# Fitting a nanobody to the DNA relaxase MbeA

How do you grip a surface that is charged in one place and greasy in the next? That was the problem posed by this site on the bacterial DNA relaxase MbeA. A helix rich in charged side chains ran into a loop, with a second, partly hydrophobic loop alongside. A binder had to cover the nonpolar patches without stranding the polar groups between them.

Here is the target: MIVKIHSRGAGSGSGPVDYLLGKDRQRSDARVLRGDAERTRELIDGCDFARAYTSGVLSFQEADIAEPEKARLMDEWEQTLMTGLDKDQYACLWVEHQDKGRLELNFVIPNIELQSGKRLQPYFDRADRPRVNAWQTLTNDRLGAIRDRIPPPAYAGQ

And here is the starting nanobody: QVQLQQSGGGLVQAGGSLRLSCAASGRTTSGYVNGWFRQAPGKEREFVGGIILVLDRTTYADSVRGRFTISRDDAKATVYLQMNSLKPEDTAVYYCATGKFSDWRNRGRGKNIWGQGTQVTVSS

The two are predicted to dock like this:
Amino acid sequence: MIVKIHSRGAGSGSGPVDYLLGKDRQRSDARVLRGDAERTRELIDGCDFARAYTSGVLSFQEADIAEPEKARLMDEWEQTLMTGLDKDQYACLWVEHQDKGRLELNFVIPNIELQSGKRLQPYFDRADRPRVNAWQTLTNDRLGAIRDRIPPPAYAGQ
Amino acid sequence: QVQLQQSGGGLVQAGGSLRLSCAASGRTTSGYVNGWFRQAPGKEREFVGGIILVLDRTTYADSVRGRFTISRDDAKATVYLQMNSLKPEDTAVYYCATGKFSDWRNRGRGKNIWGQGTQVTVSS
Repeated sequence: MIVKIHSRGAGSGSGPVDYLLGKDRQRSDARVLRGDAERTRELIDGCDFARAYTSGVLSFQEADIAEPEKARLMDEWEQTLMTGLDKDQYACLWVEHQDKGRLELNFVIPNIELQSGKRLQPYFDRADRPRVNAWQTLTNDRLGAIRDRIPPPAYAGQ
Repeated sequence: QVQLQQSGGGLVQAGGSLRLSCAASGRTTSGYVNGWFRQAPGKEREFVGGIILVLDRTTYADSVRGRFTISRDDAKATVYLQMNSLKPEDTAVYYCATGKFSDWRNRGRGKNIWGQGTQVTVSS
């Protein structure tokens, strides 16, 4: 699994939302996992900032993973990225793509702190990259351990 | 060309109640936030309360919390300010505004669209 945070984030909310789901919301192999597409678009359009949103992807080599694991990854990523915020202080749209035979978990966050109405900056590369890299490493170790959890049948006393 | 039409003000005795209305007129949607402000004679305009429309989420100034309630009717494109337990200190011209998030608590700066104002007078 690889985390990528996109350098883009300017423009209207229709840009990222229409890309992820299609203009008519009928993009093949796309599924909303969390959040609301129209609410996310409206929150982005409500921002009066040069960078109105933050977006990225959790990219997998696997074609799919278990639904409980998707839920866990989304929770852990939000806690890693929005450290110190309550869930009612931000909005996060999650959209699954599977169109290239690989799982992608895409996220879009309006750059607004919902309690104060002030600008939110979920990611600043110089400050936040070490934390994101650590989470990615730990997550990959856990995903590898889950795959390898069934022990060899020959020896139980190790 | 969104215009905000205000109504519901007037004279009331202390301890009384009023309900102010702020209706979007014309063809456009209201903004992303709706705010209520007030200005007493000789004072600066102050924030009273507001709502993030897409979330139905309200916030209030400390001076009115527990006495004032913001509500809405989307079918009428209208936001309400219910004012209970009114005090003489609540006497002011009340303004509604709509706009973007950047100045939602701002005292009228930025690109907000403003209503015409409604006089509220609370007698002792």

Residues are numbered sequentially along each chain, with no antibody numbering scheme. Every structure and outcome here was predicted by computer, and none was tested at the bench.

At the outset, the binder's Tyr32 in CDR1 and Val54 in CDR2 lay against the target's helix, while Ile52 and Leu55 in CDR2 reached target Leu114. CDR3 crossed the helix's end, where Phe101 made a backbone hydrogen bond with target Gly46. Each design was compared with the best so far, which I will call the parent.

## p.Tyr32Asn/p.Phe101Ile/p.Asp103Asn

Our first design, p.Tyr32Asn/p.Phe101Ile/p.Asp103Asn, ranked better and became the parent. Binder Tyr32 had rested on target Glu42, Asp45 and Gly46; asparagine stayed against Gly46 and hydrogen-bonded to the Glu42 backbone. Ile101 preserved the phenylalanine's backbone bond and its packing on target Leu43 and Ile112. Binder Asp103 had lacked a steady partner, but Asn103 bonded to target Asp48, which also gained a salt bridge from binder Lys100. Removing a negative charge near Asp48 plausibly helped, though no swap was tested alone.

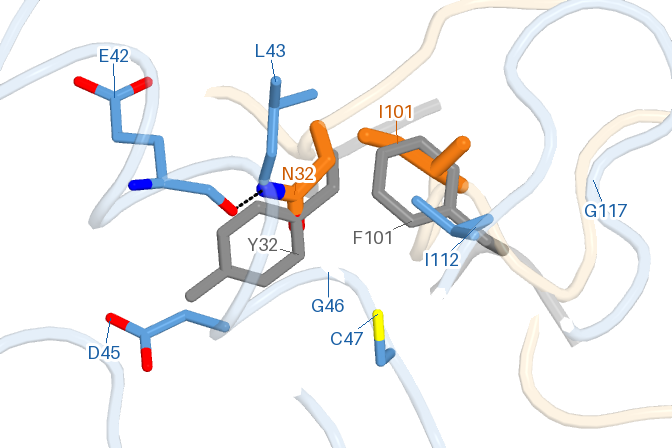
The p.Tyr32Asn/p.Phe101Ile swaps near target Glu42, Leu43, Gly46 and Ile112, with old side chains gray, new ones orange and target residues blue. Only one of the repeated predictions is pictured each time, with dashes for its possible hydrogen bonds; only those that persist from model to model count as bonds in the text.

## p.Arg57Glu/p.Ile101Ser

With p.Arg57Glu/p.Ile101Ser, the design ranked far worse, and the parent stayed. No reliable binding pose emerged, so we can only consider what was removed. Binder Arg57, in CDR2, had bonded to the backbone of target Asp88, where glutamate would bring like charges together. Serine would also cover little of the hydrophobic Leu43 and Ile112 beneath binder Ile101.

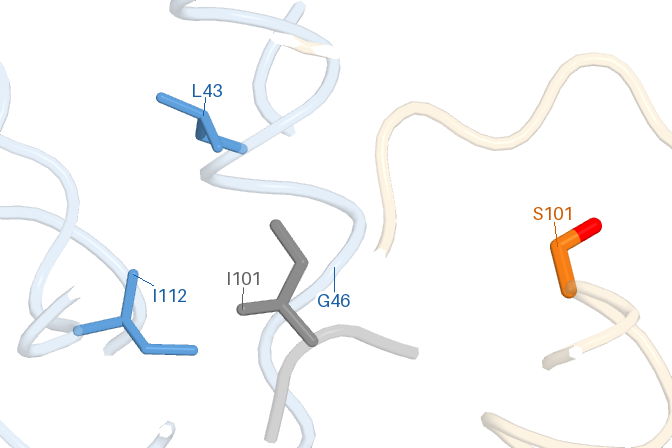
The p.Ile101Ser swap, overlaid on the parent's pose, with target Leu43, Gly46 and Ile112.

## p.Asn103Ser/p.Arg105Leu

The CDR3 pair p.Asn103Ser/p.Arg105Leu was predicted to be strongly advantageous and was carried forward. Ser103 maintained the hydrogen bond to target Asp48. Where Arg105 had only grazed target Gln115 and Ser116, leucine settled against Leu114 and Gly117. That nonpolar fit is a tempting explanation, but other things moved too. Binder Arg57 switched to the Leu114 backbone, and Lys100 traded its salt bridge for packing on Asp48 and a bond to the target's Asp45 backbone.

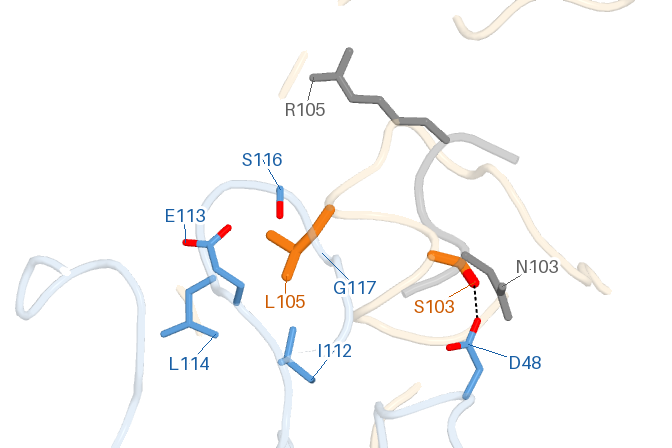
The p.Asn103Ser/p.Arg105Leu swaps, with the earlier binder overlaid on the new pose, beside target Asp48, Leu114 and Gly117.

## p.Val54Arg/p.Ser103His/p.Leu105Gly

Next came p.Val54Arg/p.Ser103His/p.Leu105Gly, which ranked much worse and was dropped. The pose was too uncertain to read. Binder Val54 had packed on target Arg39 and Glu42, so arginine there might meet repulsion. Histidine could have disturbed the serine's bond to target Asp48, and glycine left no side chain to cover Leu114.

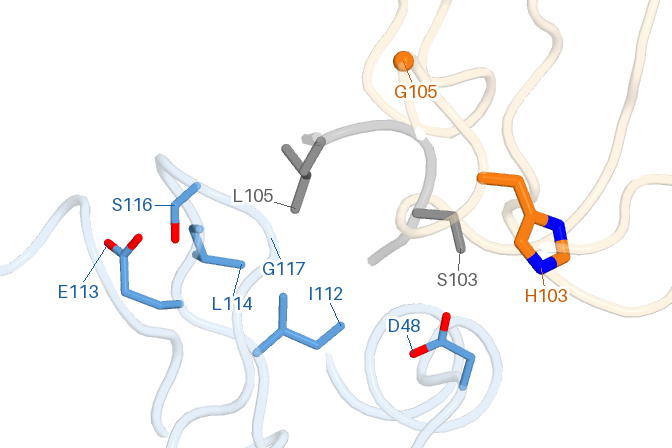
The p.Ser103His/p.Leu105Gly swaps, overlaid on the parent's pose, near target Asp48, Leu114 and Gly117.

## p.Val33Ala

The single swap p.Val33Ala strengthened the modelled interaction, giving us a new parent. Neither valine nor alanine at this CDR1 position made steady contact with the target, so the contacts do not explain the gain.

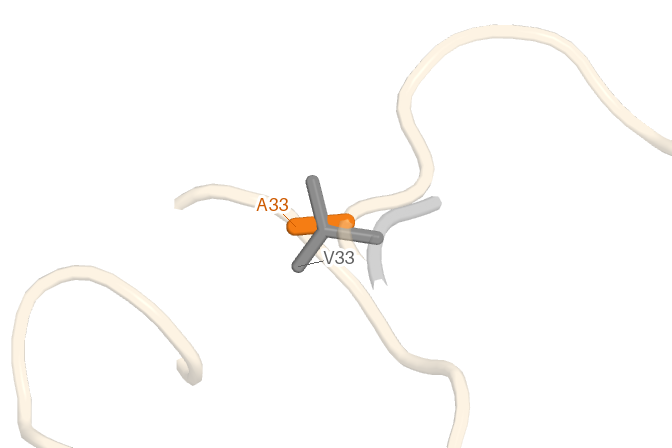
The p.Val33Ala swap, with no target residue close enough to be drawn.

## p.Arg57Thr/p.Ser103Asn/p.Leu105Phe

The design p.Arg57Thr/p.Ser103Asn/p.Leu105Phe ranked worse and was set aside. Threonine lost the arginine's bond to the target's Leu114 backbone. Asn103 merely brushed target Asp48, although asparagine had bonded to it in an earlier parent. Phe105 left Leu114 and lay along target Gln115, Ser116 and Gly117. Any of these changes could have contributed.

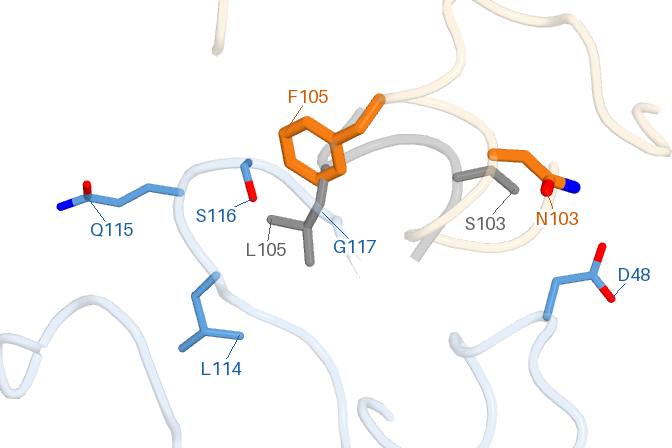
The p.Ser103Asn/p.Leu105Phe swaps, with the earlier binder overlaid on the new pose, near target Asp48 and Leu114 through Gly117.

## p.Gly31Asn/p.Ser102Asn/p.Leu105Phe

Combining p.Gly31Asn/p.Ser102Asn/p.Leu105Phe was predicted to be severely damaging, so the parent held. Look at what binder Ser102 had been doing: bonding to the backbones of target Gly46 and Asp48 while packing on Phe49 and Ile112. Asparagine retained only the Asp48 and Phe49 contacts, perhaps because it was too large. Phe105 again missed target Leu114. In CDR1, Asn31 lost the glycine's light touch on the helix, and neighboring Ser30 lost the hydrogen bonds it made in the parent to target Arg41 and Asp45.

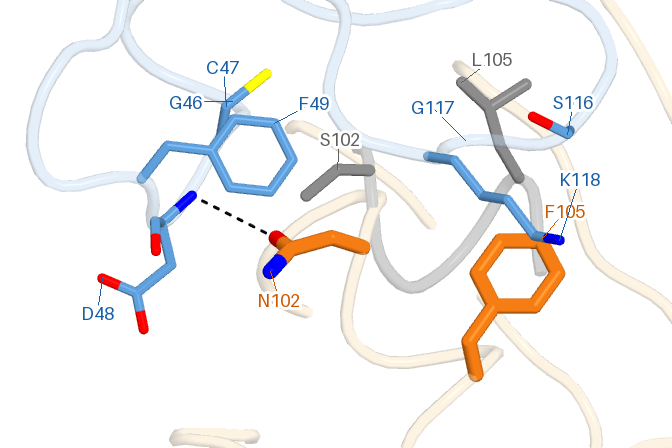
The p.Ser102Asn/p.Leu105Phe swaps beside target Gly46, Asp48, Phe49, Ser116 and Gly117.

## p.Leu55Val/p.Ser102Gln/p.Ser103Tyr

Under p.Leu55Val/p.Ser102Gln/p.Ser103Tyr, the modelled interaction became far weaker, and the swaps were discarded. Val55 still touched target Leu43 but exchanged Leu114 for Arg39. Gln102, like asparagine, gave up target Gly46 and Ile112. Tyr103 abandoned Asp48 for a backbone bond with target Gly117 and packing on Lys118. Binder Ser30 also let go of the helix. New CDR2 packing on the target's leucines evidently did not compensate.

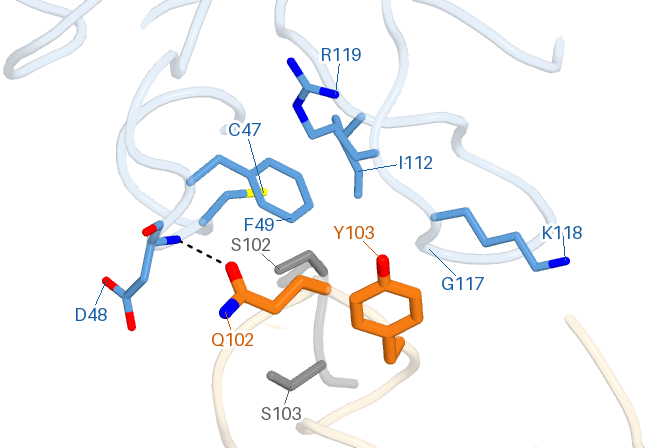
The p.Ser102Gln/p.Ser103Tyr swaps among target Asp48, Phe49, Gly117 and Lys118.

## p.Gly31Ser

On its own, p.Gly31Ser was expected to reduce affinity and was not kept. Serine skimmed target Glu42, Asp45 and Gly46 just as glycine had. The difference lay next door, where binder Ser30 lost its hold on target Arg41 and Asp45. Glycine may permit a backbone shape that positions that neighbor.

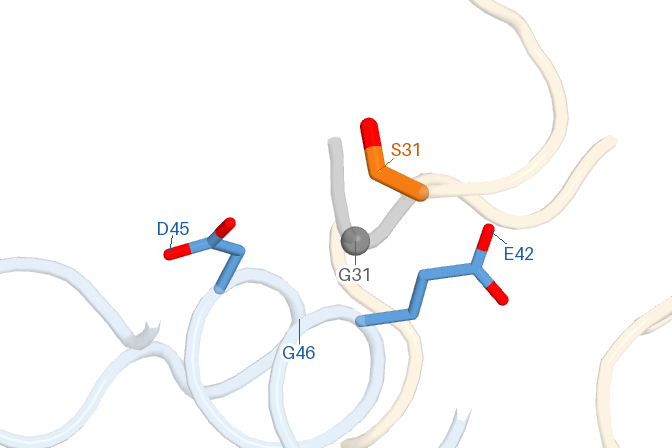
The p.Gly31Ser swap beside target Glu42, Asp45 and Gly46.

## p.Ser103Tyr/p.Asn106Tyr

The pair p.Ser103Tyr/p.Asn106Tyr ranked far below the parent, which remained in place. Tyr103 leaned on target Asp48 without the serine's hydrogen bond. At binder position 106 in CDR3, a faint contact with target Ser116 became faint contacts with Gly117 and Lys118. Binder Ser102 and Leu105 came away from target Ile112 and Leu114, respectively, suggesting that the added bulk displaced CDR3.

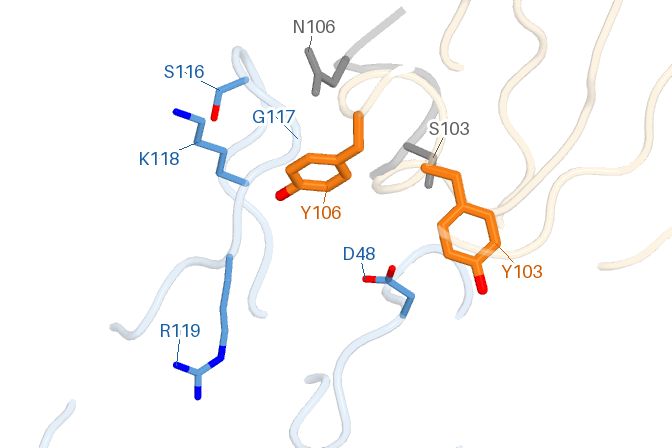
The p.Ser103Tyr/p.Asn106Tyr swaps near target Asp48, Ser116, Gly117 and Lys118.

## p.Leu105Phe/p.Asn106Leu

For p.Leu105Phe/p.Asn106Leu, the prediction was a large drop in affinity, and neither swap was retained. Phe105 once more lay along target Gln115 to Gly117 instead of Leu114, while Leu106 found no steady partner. Binder Leu55 also lost Leu114, and Lys100 lost its bond to the target's Asp45 backbone. Hydrophobicity alone was apparently insufficient; shape probably mattered too.

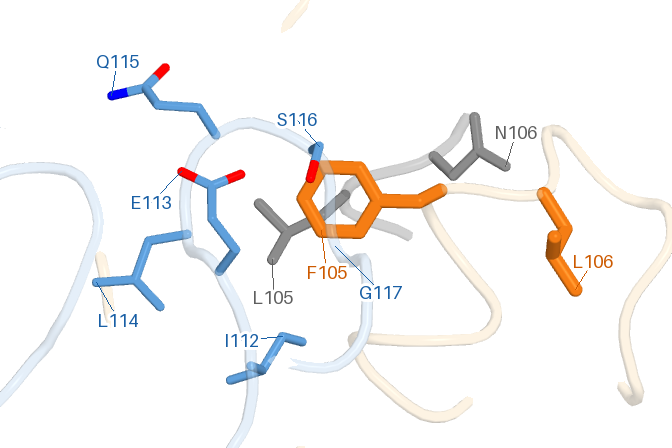
The p.Leu105Phe/p.Asn106Leu swaps alongside target Leu114 through Gly117.

## p.Ser30Tyr/p.Gly31Tyr

In CDR1, p.Ser30Tyr/p.Gly31Tyr weakened the modelled interaction and went no further. Neither tyrosine engaged the target steadily. The serine's bonds to target Arg41 and Asp45 disappeared, as did binder Leu55's packing on Leu114. This charged stretch of helix seemed better served by small residues.

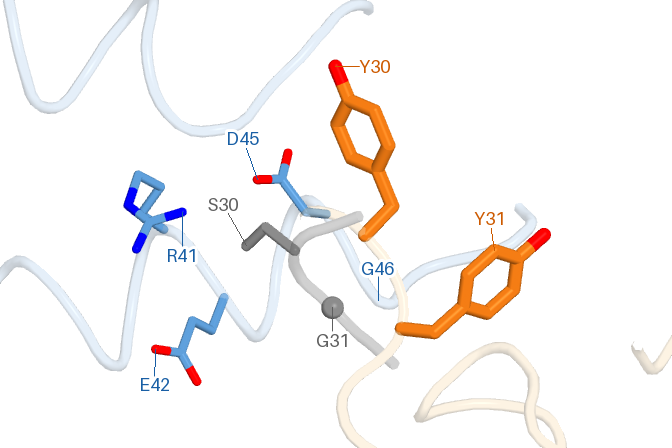
The p.Ser30Tyr/p.Gly31Tyr swaps near target Arg41, Glu42, Asp45 and Gly46.

## p.Gly31Gln/p.Lys100His

The design p.Gly31Gln/p.Lys100His ranked far worse, leaving the parent unchanged. Gln31 made no lasting contact, and binder Ser30 again lost the helix. His100 packed on target Gly46, Cys47 and Asp48 but lacked the lysine's bond to the Asp45 backbone. Shorter and mostly neutral, histidine is probably a poor substitute beside these acidic residues.

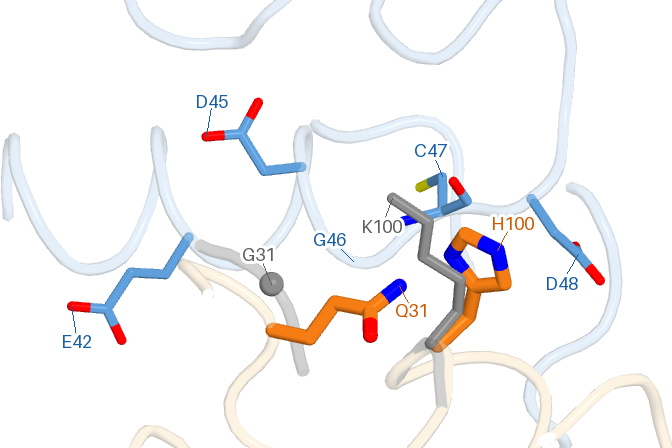
The p.Gly31Gln/p.Lys100His swaps with target Glu42 and Asp45 through Asp48.

## p.Gly31Gln

Taken alone, p.Gly31Gln ranked worse and was also rejected. Glutamine again stood clear of the target, and binder Ser30 lost Arg41 and Asp45. The decline was smaller than in the previous design, which suggests that replacing Lys100 had carried its own cost.

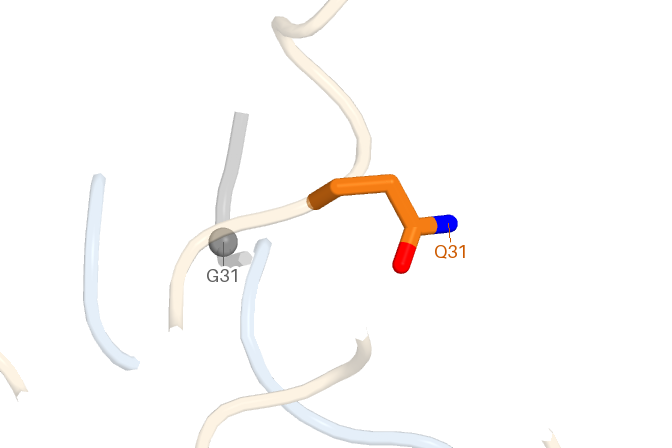
The p.Gly31Gln swap, with the earlier binder overlaid on the new pose and no target residue near enough to draw.

## p.Ile101Leu

The swap p.Ile101Leu was predicted to be damaging, so isoleucine stayed. Leucine preserved the backbone bond to target Gly46 and the packing on Leu43 and Gly46, but lost contact with Glu42. Since these side chains are isomers, the position of the branch probably determined the fit.

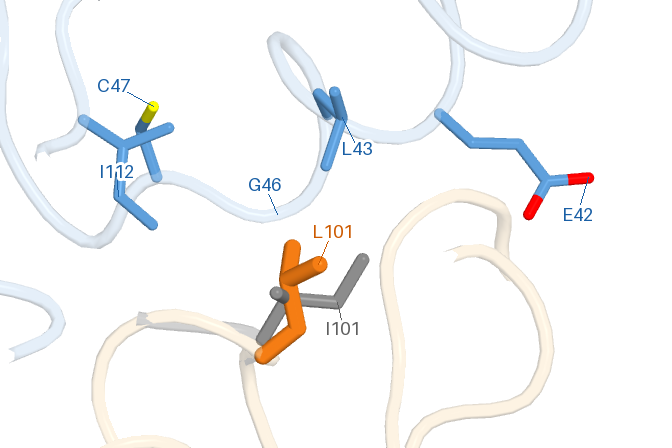
The p.Ile101Leu swap against target Glu42, Leu43 and Gly46.

## p.Ser103Thr/p.Leu105Gln

With p.Ser103Thr/p.Leu105Gln, the design ranked much worse and was abandoned. No dependable pose was found. Threonine retained a hydroxyl, but its extra methyl might hinder bonding to target Asp48, while glutamine offered a polar amide where leucine had covered target Leu114. We cannot separate those effects.

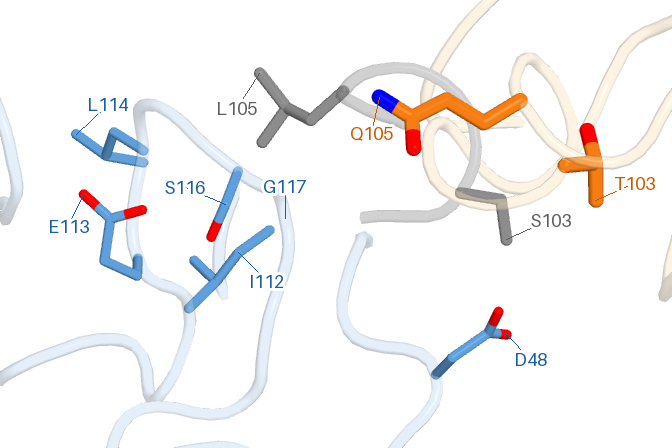
The p.Ser103Thr/p.Leu105Gln swaps, overlaid on the parent's pose, near target Asp48, Leu114 and Gly117.

## p.Ser30Leu/p.Val54Glu/p.Ser103Thr

The combination p.Ser30Leu/p.Val54Glu/p.Ser103Thr was expected to reduce affinity sharply and was not adopted. Again the pose was unresolved. Leucine could not supply the serine's side-chain bonds to the target helix. Glu54 might attract target Arg39, but would also face Glu42, and Thr103 again altered the binder's link to Asp48.

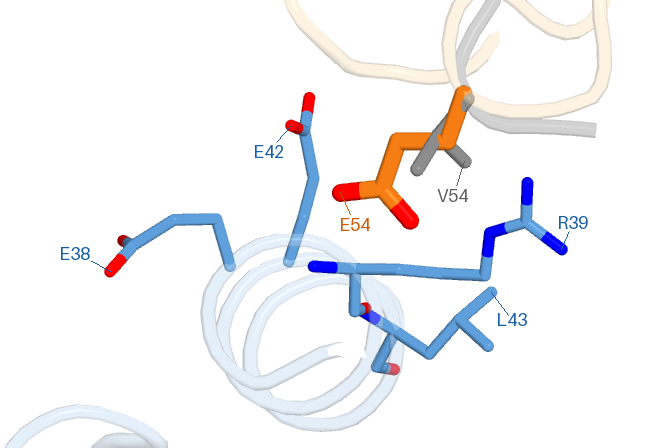
The p.Val54Glu swap, overlaid on the parent's pose, beside target Glu38, Arg39, Glu42 and Leu43.

## The resulting nanobody

The best design overall carried p.Tyr32Asn/p.Val33Ala/p.Phe101Ile/p.Asp103Ser/p.Arg105Leu. It ranked far better than the start, and its interface was predicted with confidence.

Here is its sequence: QVQLQQSGGGLVQAGGSLRLSCAASGRTTSGNANGWFRQAPGKEREFVGGIILVLDRTTYADSVRGRFTISRDDAKATVYLQMNSLKPEDTAVYYCATGKISSWLNRGRGKNIWGQGTQVTVSS

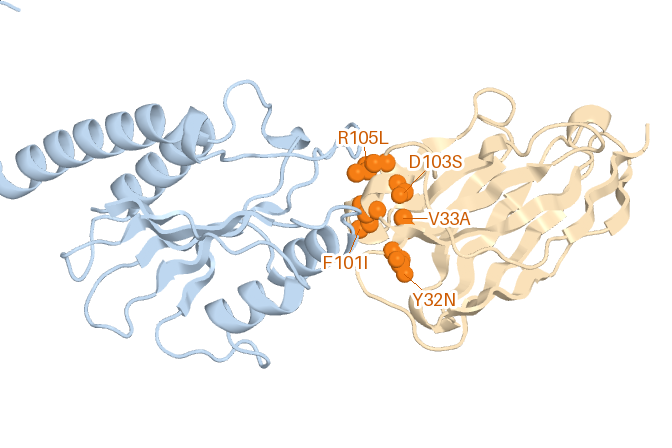
The whole final complex, with the target pale blue, the binder pale orange and side chains that differ from the start as orange spheres.

## What this target wants

So what did the predictions favor? At the center was CDR3, fastened to the backbone of target Gly46. It did best with lysine at 100 beside the target's Asp45 and Asp48, isoleucine at 101 against Leu43, and small serines at 102 and 103 bonding around Gly46 and Asp48. Leucine at binder position 105 covered target Leu114.

In CDR2, the favored arrangement had nonpolar Val54 and Leu55 against the target's helix and Leu114, with Arg57 bonding to the Leu114 backbone. In CDR1, Ser30 bonded to target Arg41 and Asp45, apparently helped by glycine at 31. Asn32 accompanied an improvement, and Ala33 helped without steady target contact.

The predictions argued most directly against replacing binder Gly31 or exchanging Ile101 for leucine. On the less certain evidence of combined swaps, they also disfavored losing Lys100, enlarging 102 or 103, putting charge at 54, and using aromatic, polar or very small residues at 105.